# Fitting a minibinder to a putative phage DNA methyltransferase

A phenylalanine on a loop is the landmark of this binding site, which also includes a nearby arginine and a helical stretch bearing leucine, glutamate and alanine. The target is a putative DNA methyltransferase from an unclassified Caudoviricetes phage, and the design was a 67-residue minibinder. All structures here were computed rather than measured, so every effect on binding is a prediction.

Target sequence: MGKRSNYKRKKRDLYHTPPEALTPVLRFLDPRTKFVEPCAGKAKLILGMEAHGHKCVEAYDIKPLKNNWRGIIRQCDVLDGDWKPKKSHDIIFTNPPWKRSILHPMIELFSDISPTWLLFDSNWANTLQSMQFASRLRAIVVVGRVRWFGGSGGMEDSSFFLFDRPKKNNVTKFYLPSGSLYR

Starting binder: MSEEDRKHFDLFKEYLVLAAKLLKRYGKTEEEIKDAIKDEIKEYLKANPDSGASFEEAYNYYLENYK

Structure prediction before any mutation:
């Protein structure tokens, strides 16, 4: 039994990003991108992506919740054991747990498998702890202060972060969103 | 209802229509879609209790705009 099976989810981990908040990352995705969602929760991110024409081919969560996705979210602690996706896919795409003791192992695990887009707090990029991932971090796409449908106090600065395998002389690209999203 | 709360709720109502169309594409029955939309509205109201949003406004918006 893995210790991570008991971590407490933050409220925003259970709620869906508004469709407008996905817009900043959509320009970086090929049409009909196939993705794996390893921290699916209520499948809200899956539903948003599929509404934009992308396809979730596999989904996992340590504690799956009732949801409206067409597929089955498999119960799995992806950090325990030899987890990897079984189906062909283009990217890993998720809003992971933000606790650093969970987030950091996930960055390494996921980006060793496939290009990985993670949605989490923008402030992480300003920490010294983030420097250990500099060789993996390909892009930061600012989303900004998003009022989540799931909470009146959920105006948190978020970014999509693109990770891949370690690369020598990697340069992280920083992308601003549309200016109209952040007044 | 504040201007900010109105804008946020209006965005949520548009999300309901998008979600309903997706569920239709998934092959859900009309009754299953209605139940899912009601659940989404209940979740929104629970998360935004002081916003002034109403179940009736959101559900009627879905009914009028989903088709």
């Amino acid at each position: 039994m893995g210790k991570r099976s008991n971590y407490k989810r933050k409220k925003r981990d259970l709620y869906h990003t508004p469709p407008e908040a996905l817009t900043p990352v959509l320009r970086f995705l090929d049409p009909r991108t196939k993705f794996v969602e390893p921290c699916a929760g209520k499948a809200k991110l899956i539903l948003g992506m599929e509404a934009h024409g992308h396809k979730c081919v596999e989904a996992y969560d340590i504690k799956p919740l009732k949801n409206n996705w067409r597929g089955i979210i498999r119960q799995c602690d992806v950090l325990d054991g030899d987890w990897k996706p079984k189906k062909s896919h283009d990217i890993i795409f998720t809003n992971p747990p933000w606790k650093r003791s969970i987030l950091h192992p996930m960055i390494e695990l996921f980006s060793d498998i496939s290009p990985t887009w993670l949605l989490f707090d923008s402030n992480w990029a300003n920490t010294l702890q983030s420097m250990q991932f500099a060789s993996r971090l390909r892009a930061i796409v600012v989303v900004g202060r998003v009022r989540w449908f799931g909470g009146s106090g959920g105006m948190e600065d978020s970014s999509f972060f693109l990770f891949d395998r370690p690369k020598k002389n990697n340069v992280t690209k920083f992308y601003l969103p549309s200016g109209s999203l952040y007044r | 209802m504040s201007e900010e709360d109105r804008k946020h709720f209006d965005l949520f109502k548009e999300y309901l229509v998008l979600a309903a169309k997706l569920l239709k594409r998934y092959g859900k029955t009309e009754e299953e879609i209605k139940d899912a939309i009601k659940d989404e509205i209940k979740e929104y109201l629970k998360a935004n209790p002081d916003s002034g949003a109403s179940f009736e406004e959101a559900y009627n918006y879905y009914l009028e705009n989903y088709k």

In the starting model, the binder's first helix ran from the target's Arg147 and Phe149, past Pro19, to Leu47, Glu50 and Ala51. Its second helix offered acidic side chains to the target's Lys42, Lys44 and Lys66. Each variant was compared with its parent, the best design up to that point.

## Ala19→Tyr

The Ala19→Tyr mutation was predicted to leave the binder just as able to bind the target. Alanine, on the first helix, had no steady partner, whereas tyrosine reached far enough to hydrogen-bond with the target's Asn68. That bond brought no clear benefit, and the parent was kept.

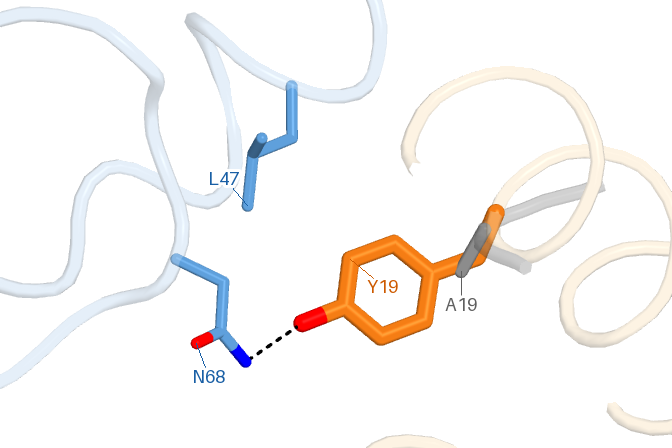
Ala19→Tyr, with the old side chain in gray, the new one in orange, and target residues Leu47 and Asn68 in blue. Dashes in these pictures mark polar contacts in a single prediction; the text follows the consensus of the predictions, so the two can differ.

## Glu4→Asp

The Glu4→Asp variant's modelled affinity seemed to match the parent's. Near the start of the first helix, glutamate had only grazed the target's Arg147 and Met155, and the shorter aspartate formed a salt bridge with Arg147. The binder's Asp5 already paired with that arginine, so another acid may have had little to add. The mutation was dropped.

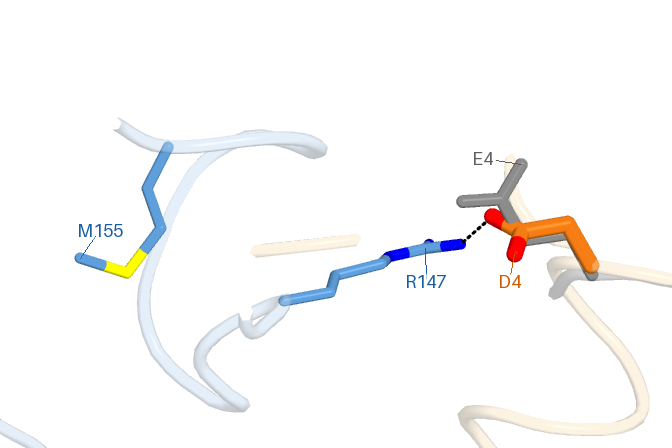
Glu4→Asp beside the target's Arg147 and Met155.

## Ala47→Gly

Ala47→Gly came out as probably indistinguishable from the parent in predicted binding. This second-helix alanine had rested on the target's Gly150, while glycine merely skimmed Gly150, Gly151 and Ser152. The binder's Leu18 also lost its packing on the target's Pro19. Neither loss appeared costly, but alanine stayed.

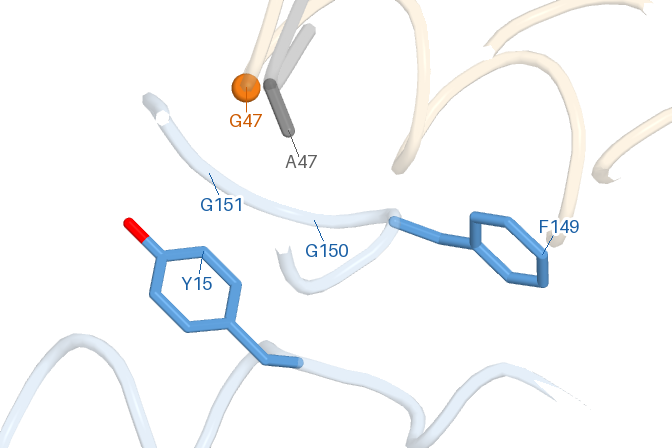
Ala47→Gly with the target's Tyr15, Phe149, Gly150 and Gly151.

## Leu23→Val

Leu23→Val was predicted to leave the binder far less able to bind. Leucine, late in the first helix, had lain against the target's Asn68, and the variant could not be placed reliably on the target. Valine is shorter and branches next to the backbone, so it may have sacrificed both reach and helix stability.

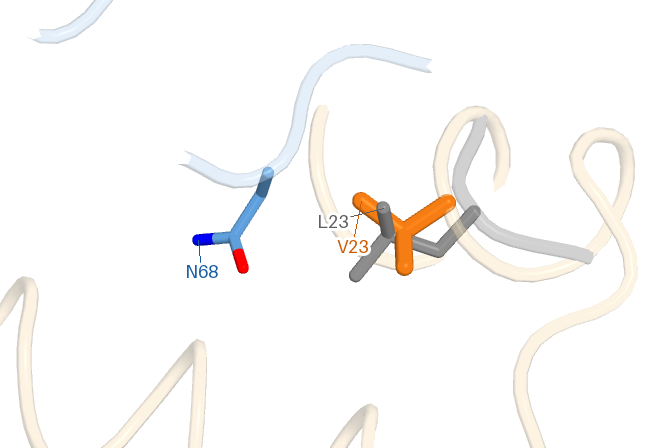
Leu23→Val near the target's Asn68.

## Ser51→Glu

The computed affinity of Ser51→Glu appeared no different from the parent's. Serine, in a binder loop, had been at the fringe of the target's Arg147, and glutamate made a salt bridge to it. As at position 4, giving this arginine an extra acidic partner was not enough to displace the parent.

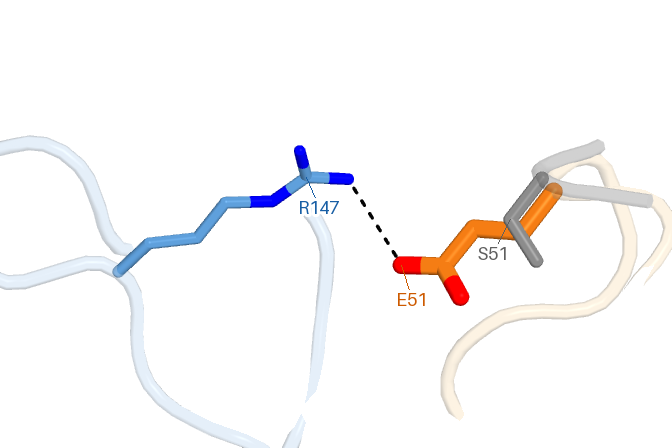
Ser51→Glu next to the target's Arg147.

## Arg25→Leu

The prediction flagged Arg25→Leu as probably looser than the parent. Arginine, toward the end of the first helix, had hydrogen-bonded to the backbone of the target's Glu50. Leucine's side chain cannot donate such a bond and found no lasting contact. The binder's Leu22 also lost its packing against Glu50, suggesting that arginine helped hold this end of the helix down.

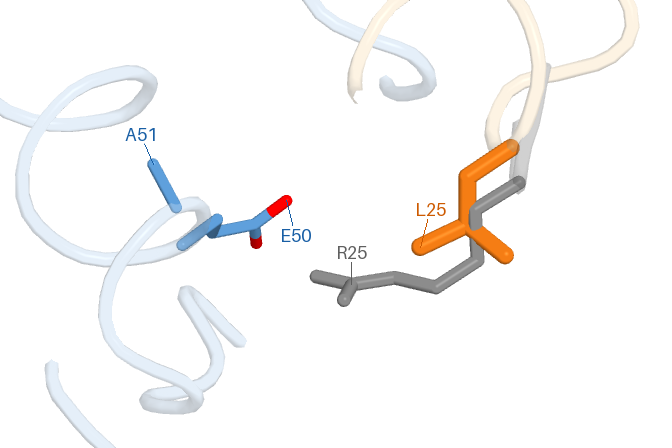
Arg25→Leu alongside the target's Glu50 and Ala51.

## Tyr26→Val

Tyr26→Val was expected to leave the binder much less able to bind. This first-helix tyrosine had nestled against the target's Leu47, Trp69 and Arg70 while hydrogen-bonding to Glu50. With valine, no dependable bound arrangement emerged. A small aliphatic group presumably could replace neither the broad ring nor its hydroxyl.

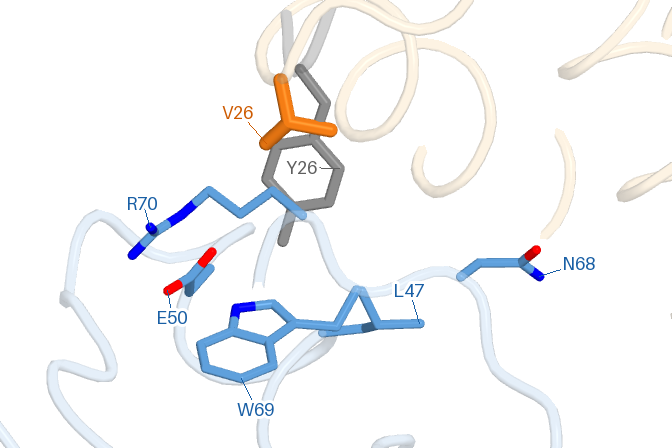
Tyr26→Val laid onto the parent's pose, with the target's Leu47, Glu50, Asn68, Trp69 and Arg70.

## Leu18→Tyr

Leu18→Tyr seemed to have a lower modelled affinity than the parent. From the first helix, leucine had touched both Pro19 and Ala51 of the target. The variant's placement was uncertain, so its contacts offer no explanation, though a longer, polar-tipped ring may have fitted poorly against these small nonpolar residues.

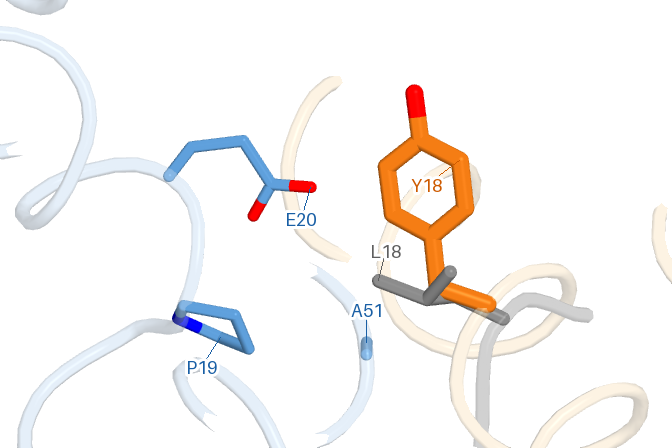
Leu18→Tyr with the target's Pro19, Glu20 and Ala51.

## Leu22→His

Leu22→His was flagged as probably far looser than the parent in the prediction. One helical turn beyond Leu18, this leucine had sat against the target's Leu47, Glu50 and Ala51. Histidine left the binder without a well-defined position. The likely difficulty was burying a polar ring against a largely hydrocarbon surface.

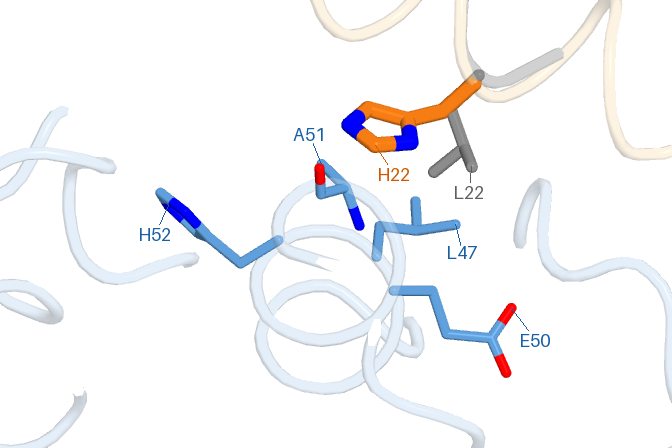
Leu22→His superimposed on the parent's pose, among the target's Leu47, Glu50, Ala51 and His52.

## Tyr15→Leu

Tyr15→Leu was predicted to leave the binder far less capable of binding. The binder's Tyr15, midway along the first helix, had packed against the target's His16, Pro19 and Phe149, and the variant gave no trustworthy complex. Aromatic rings pack well against proline and other rings, an advantage that leucine's hydrophobicity apparently could not replace.

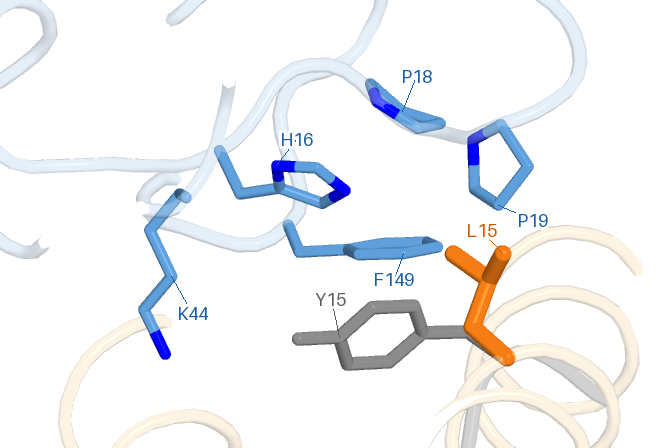
Tyr15→Leu laid onto the parent's pose, with the target's His16, Pro18, Pro19, Lys44 and Phe149.

## Ala36→Asn

The computed affinity of Ala36→Asn appeared lower than the parent's. Alanine, on the second helix, had only brushed the target's Asn68. Asparagine packed against it, but the binder's Leu18 lost contact with the target's Ala51. The added bulk may have nudged the binder off a more useful contact, and asparagine is also a poorer helix former.

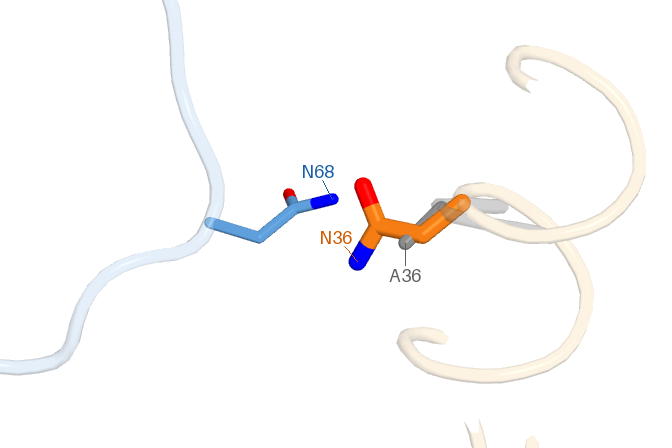
Ala36→Asn beside the target's Asn68.

## Asp35→Glu

Asp35→Glu registered as probably indistinguishable from the parent in modelled binding. Neither acid at this second-helix position engaged the target consistently. Elsewhere, the binder's Tyr15 gained a hydrogen bond to the target's Lys44, without evident benefit, and aspartate was retained.

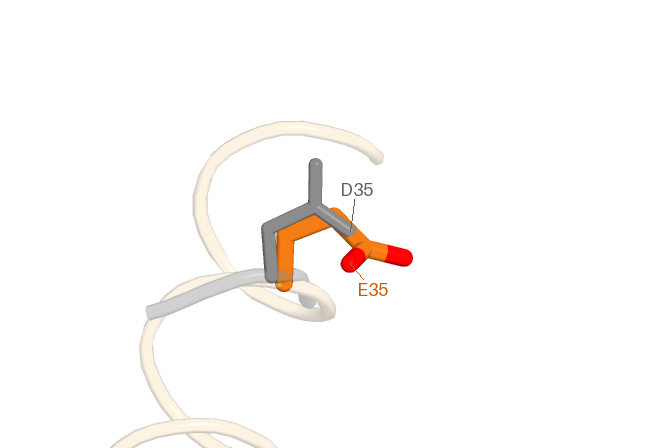
Asp35→Glu, with no target residue near enough to be drawn.

## Tyr15→Ile

Tyr15→Ile was expected to leave the binder much less able to bind. Where tyrosine had met the target's His16, Pro19 and Phe149, isoleucine yielded no reliable binding geometry. Leucine had fared similarly, which points to the loss of tyrosine's ring or reach more than to the branching of its replacement. The starting design remained the parent.

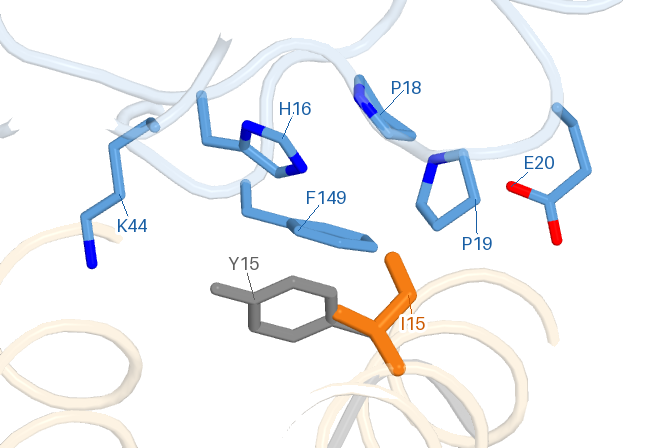
Tyr15→Ile overlaid on the parent's pose, with target residues including His16, Pro19, Glu20 and Phe149.

## Glu4→Phe

The Glu4→Phe variant's predicted affinity was higher than the parent's. Glutamate had hardly reached the target's Arg147 and Met155, but phenylalanine packed against Met155, Leu181 and Tyr182. These side chains make a good nonpolar surface for a ring, which may explain why phenylalanine helped where aspartate had not.

The binder also shifted on the target. Its His8 gave up a hydrogen bond to the target's Arg147, gaining one to Glu20 and packing against Glu20 and Leu181. Both His8 and the binder's Leu11 left the target's Phe149. The gain may therefore reflect the new seating as well as the ring. This variant became the parent.

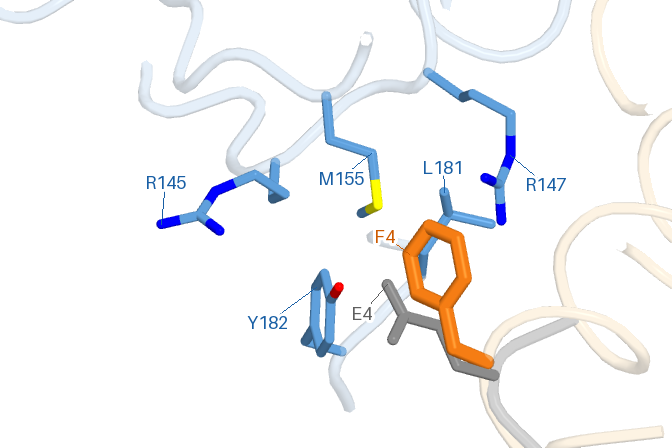
Glu4→Phe with the old binder laid onto the new pose, showing the target's Arg145, Arg147, Met155, Leu181 and Tyr182.

## Ala19→Tyr on the Phe4 parent

Ala19→Tyr was flagged in the prediction as probably tighter than the parent. Alanine still lacked a steady contact. Tyrosine again hydrogen-bonded to the target's Asn68, and now also packed on Leu47, although the binder's His8 lost its hydrogen bond to the target's Glu20.

The shift that accompanied Phe4 plausibly let the ring settle against Leu47, so a mutation that is neutral in one background can be worth retesting in another. Tyr19 was carried forward with Phe4.

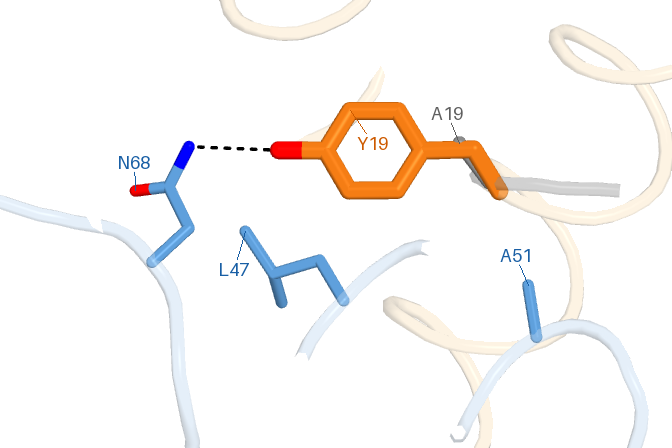
Ala19→Tyr with the target's Leu47, Ala51 and Asn68.

## Tyr44→Lys

Tyr44→Lys was predicted to leave the binder better able to bind. In the parent, this second-helix tyrosine had leaned on the target's Glu20. Lysine formed a salt bridge with it, likely a better match for a carboxylate than a neutral ring. The binder's Phe12 also gained packing on the target's Pro19, and its Asn48 both packed against and hydrogen-bonded to the target's Arg147. Lysine joined Phe4 and Tyr19 in the parent.

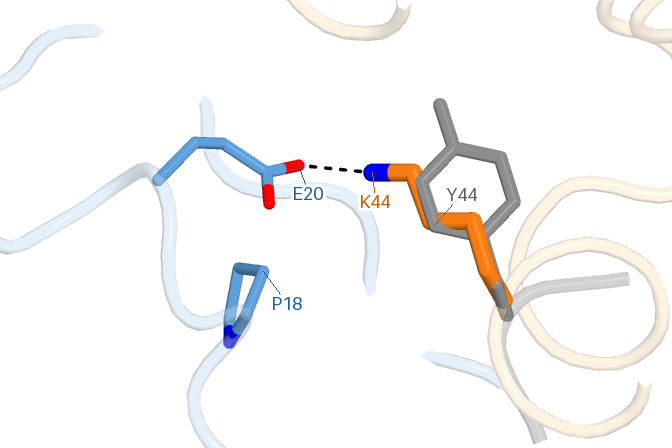
Tyr44→Lys near the target's Pro18 and Glu20.

## Lys46→Glu

The modelled affinity of Lys46→Glu seemed the same as the parent's. Lysine, on the second helix, had no regular target partner, and glutamate only just reached the target's Gly150. Reversing a charge probably mattered little at the edge of the interface, and the mutation was not kept.

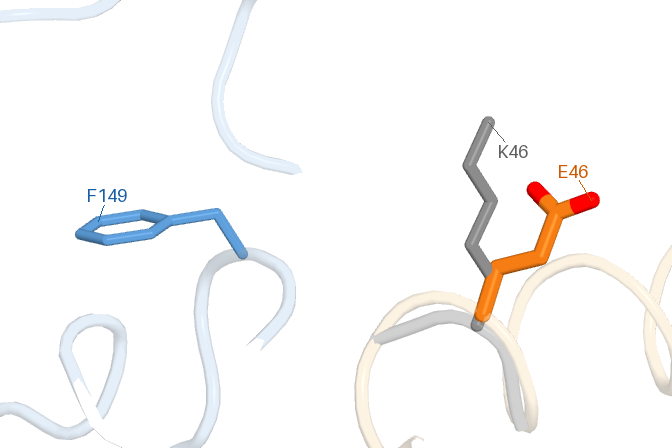
Lys46→Glu with the target's Phe149.

## Leu11→Val

Leu11→Val emerged as probably indistinguishable from the parent in predicted binding. This first-helix leucine had packed against the target's Glu20, Thr23 and Leu181. Valine kept Glu20 and Leu181 and exchanged Thr23 for Ser180, apparently an even trade, in contrast to the same substitution at position 23. Leucine stayed.

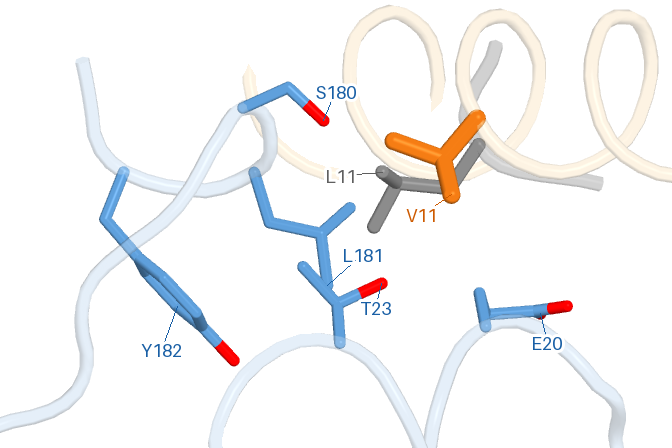
Leu11→Val among the target's Glu20, Thr23, Ser180, Leu181 and Tyr182.

## Glu4→Phe/Ala19→Tyr/Tyr44→Lys

The best design overall was Glu4→Phe/Ala19→Tyr/Tyr44→Lys. It was predicted to bind far better than the starting binder, and its interface was modelled with confidence.

Final binder: MSEFDRKHFDLFKEYLVLYAKLLKRYGKTEEEIKDAIKDEIKEKLKANPDSGASFEEAYNYYLENYK

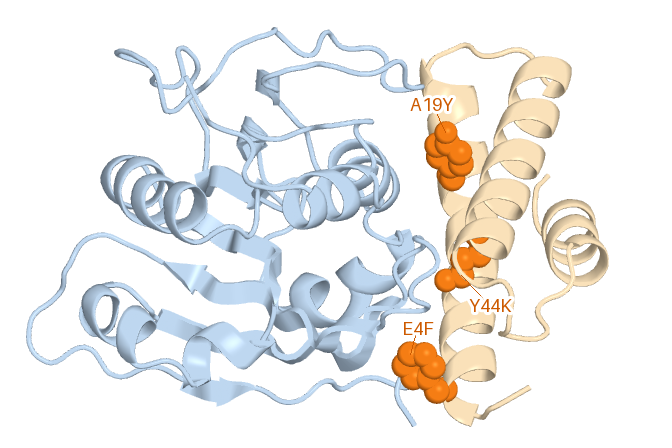
The whole final complex, with the target in pale blue, the binder in pale orange and the side chains changed from the start as orange spheres.

## What this target wants from a binder

The predictions favored a first helix lined with aromatic residues and leucines. In the final model, the binder's Tyr15 lay on the target's Pro19, Gly48 and Ala51, while its Tyr26 covered Leu47, Trp69 and Arg70 and bonded to Glu50. Leucine was preferred at binder positions 18, 22 and 23, and arginine at 25, where it could reach the target's backbone.

Predicted gains came from matching side chains to the surface opposite. That meant phenylalanine at position 4, which ended up against the target's Arg145 and Met155, and then tyrosine at 19 for the target's Leu47 and Asn68. On the second helix, the models favored lysine at 44 facing the target's Glu20. The binder's Glu40 and Glu43 paired with the target's own Lys44, though neither was varied.

The predictions argued most strongly against aliphatic replacements for the binder's Tyr15 or Tyr26, histidine at 22 and valine at 23. They also disfavored tyrosine at 18, leucine at 25 and asparagine at 36. Extra acids aimed at the target's Arg147 made no clear difference, so a new salt bridge alone was no assurance of better predicted binding.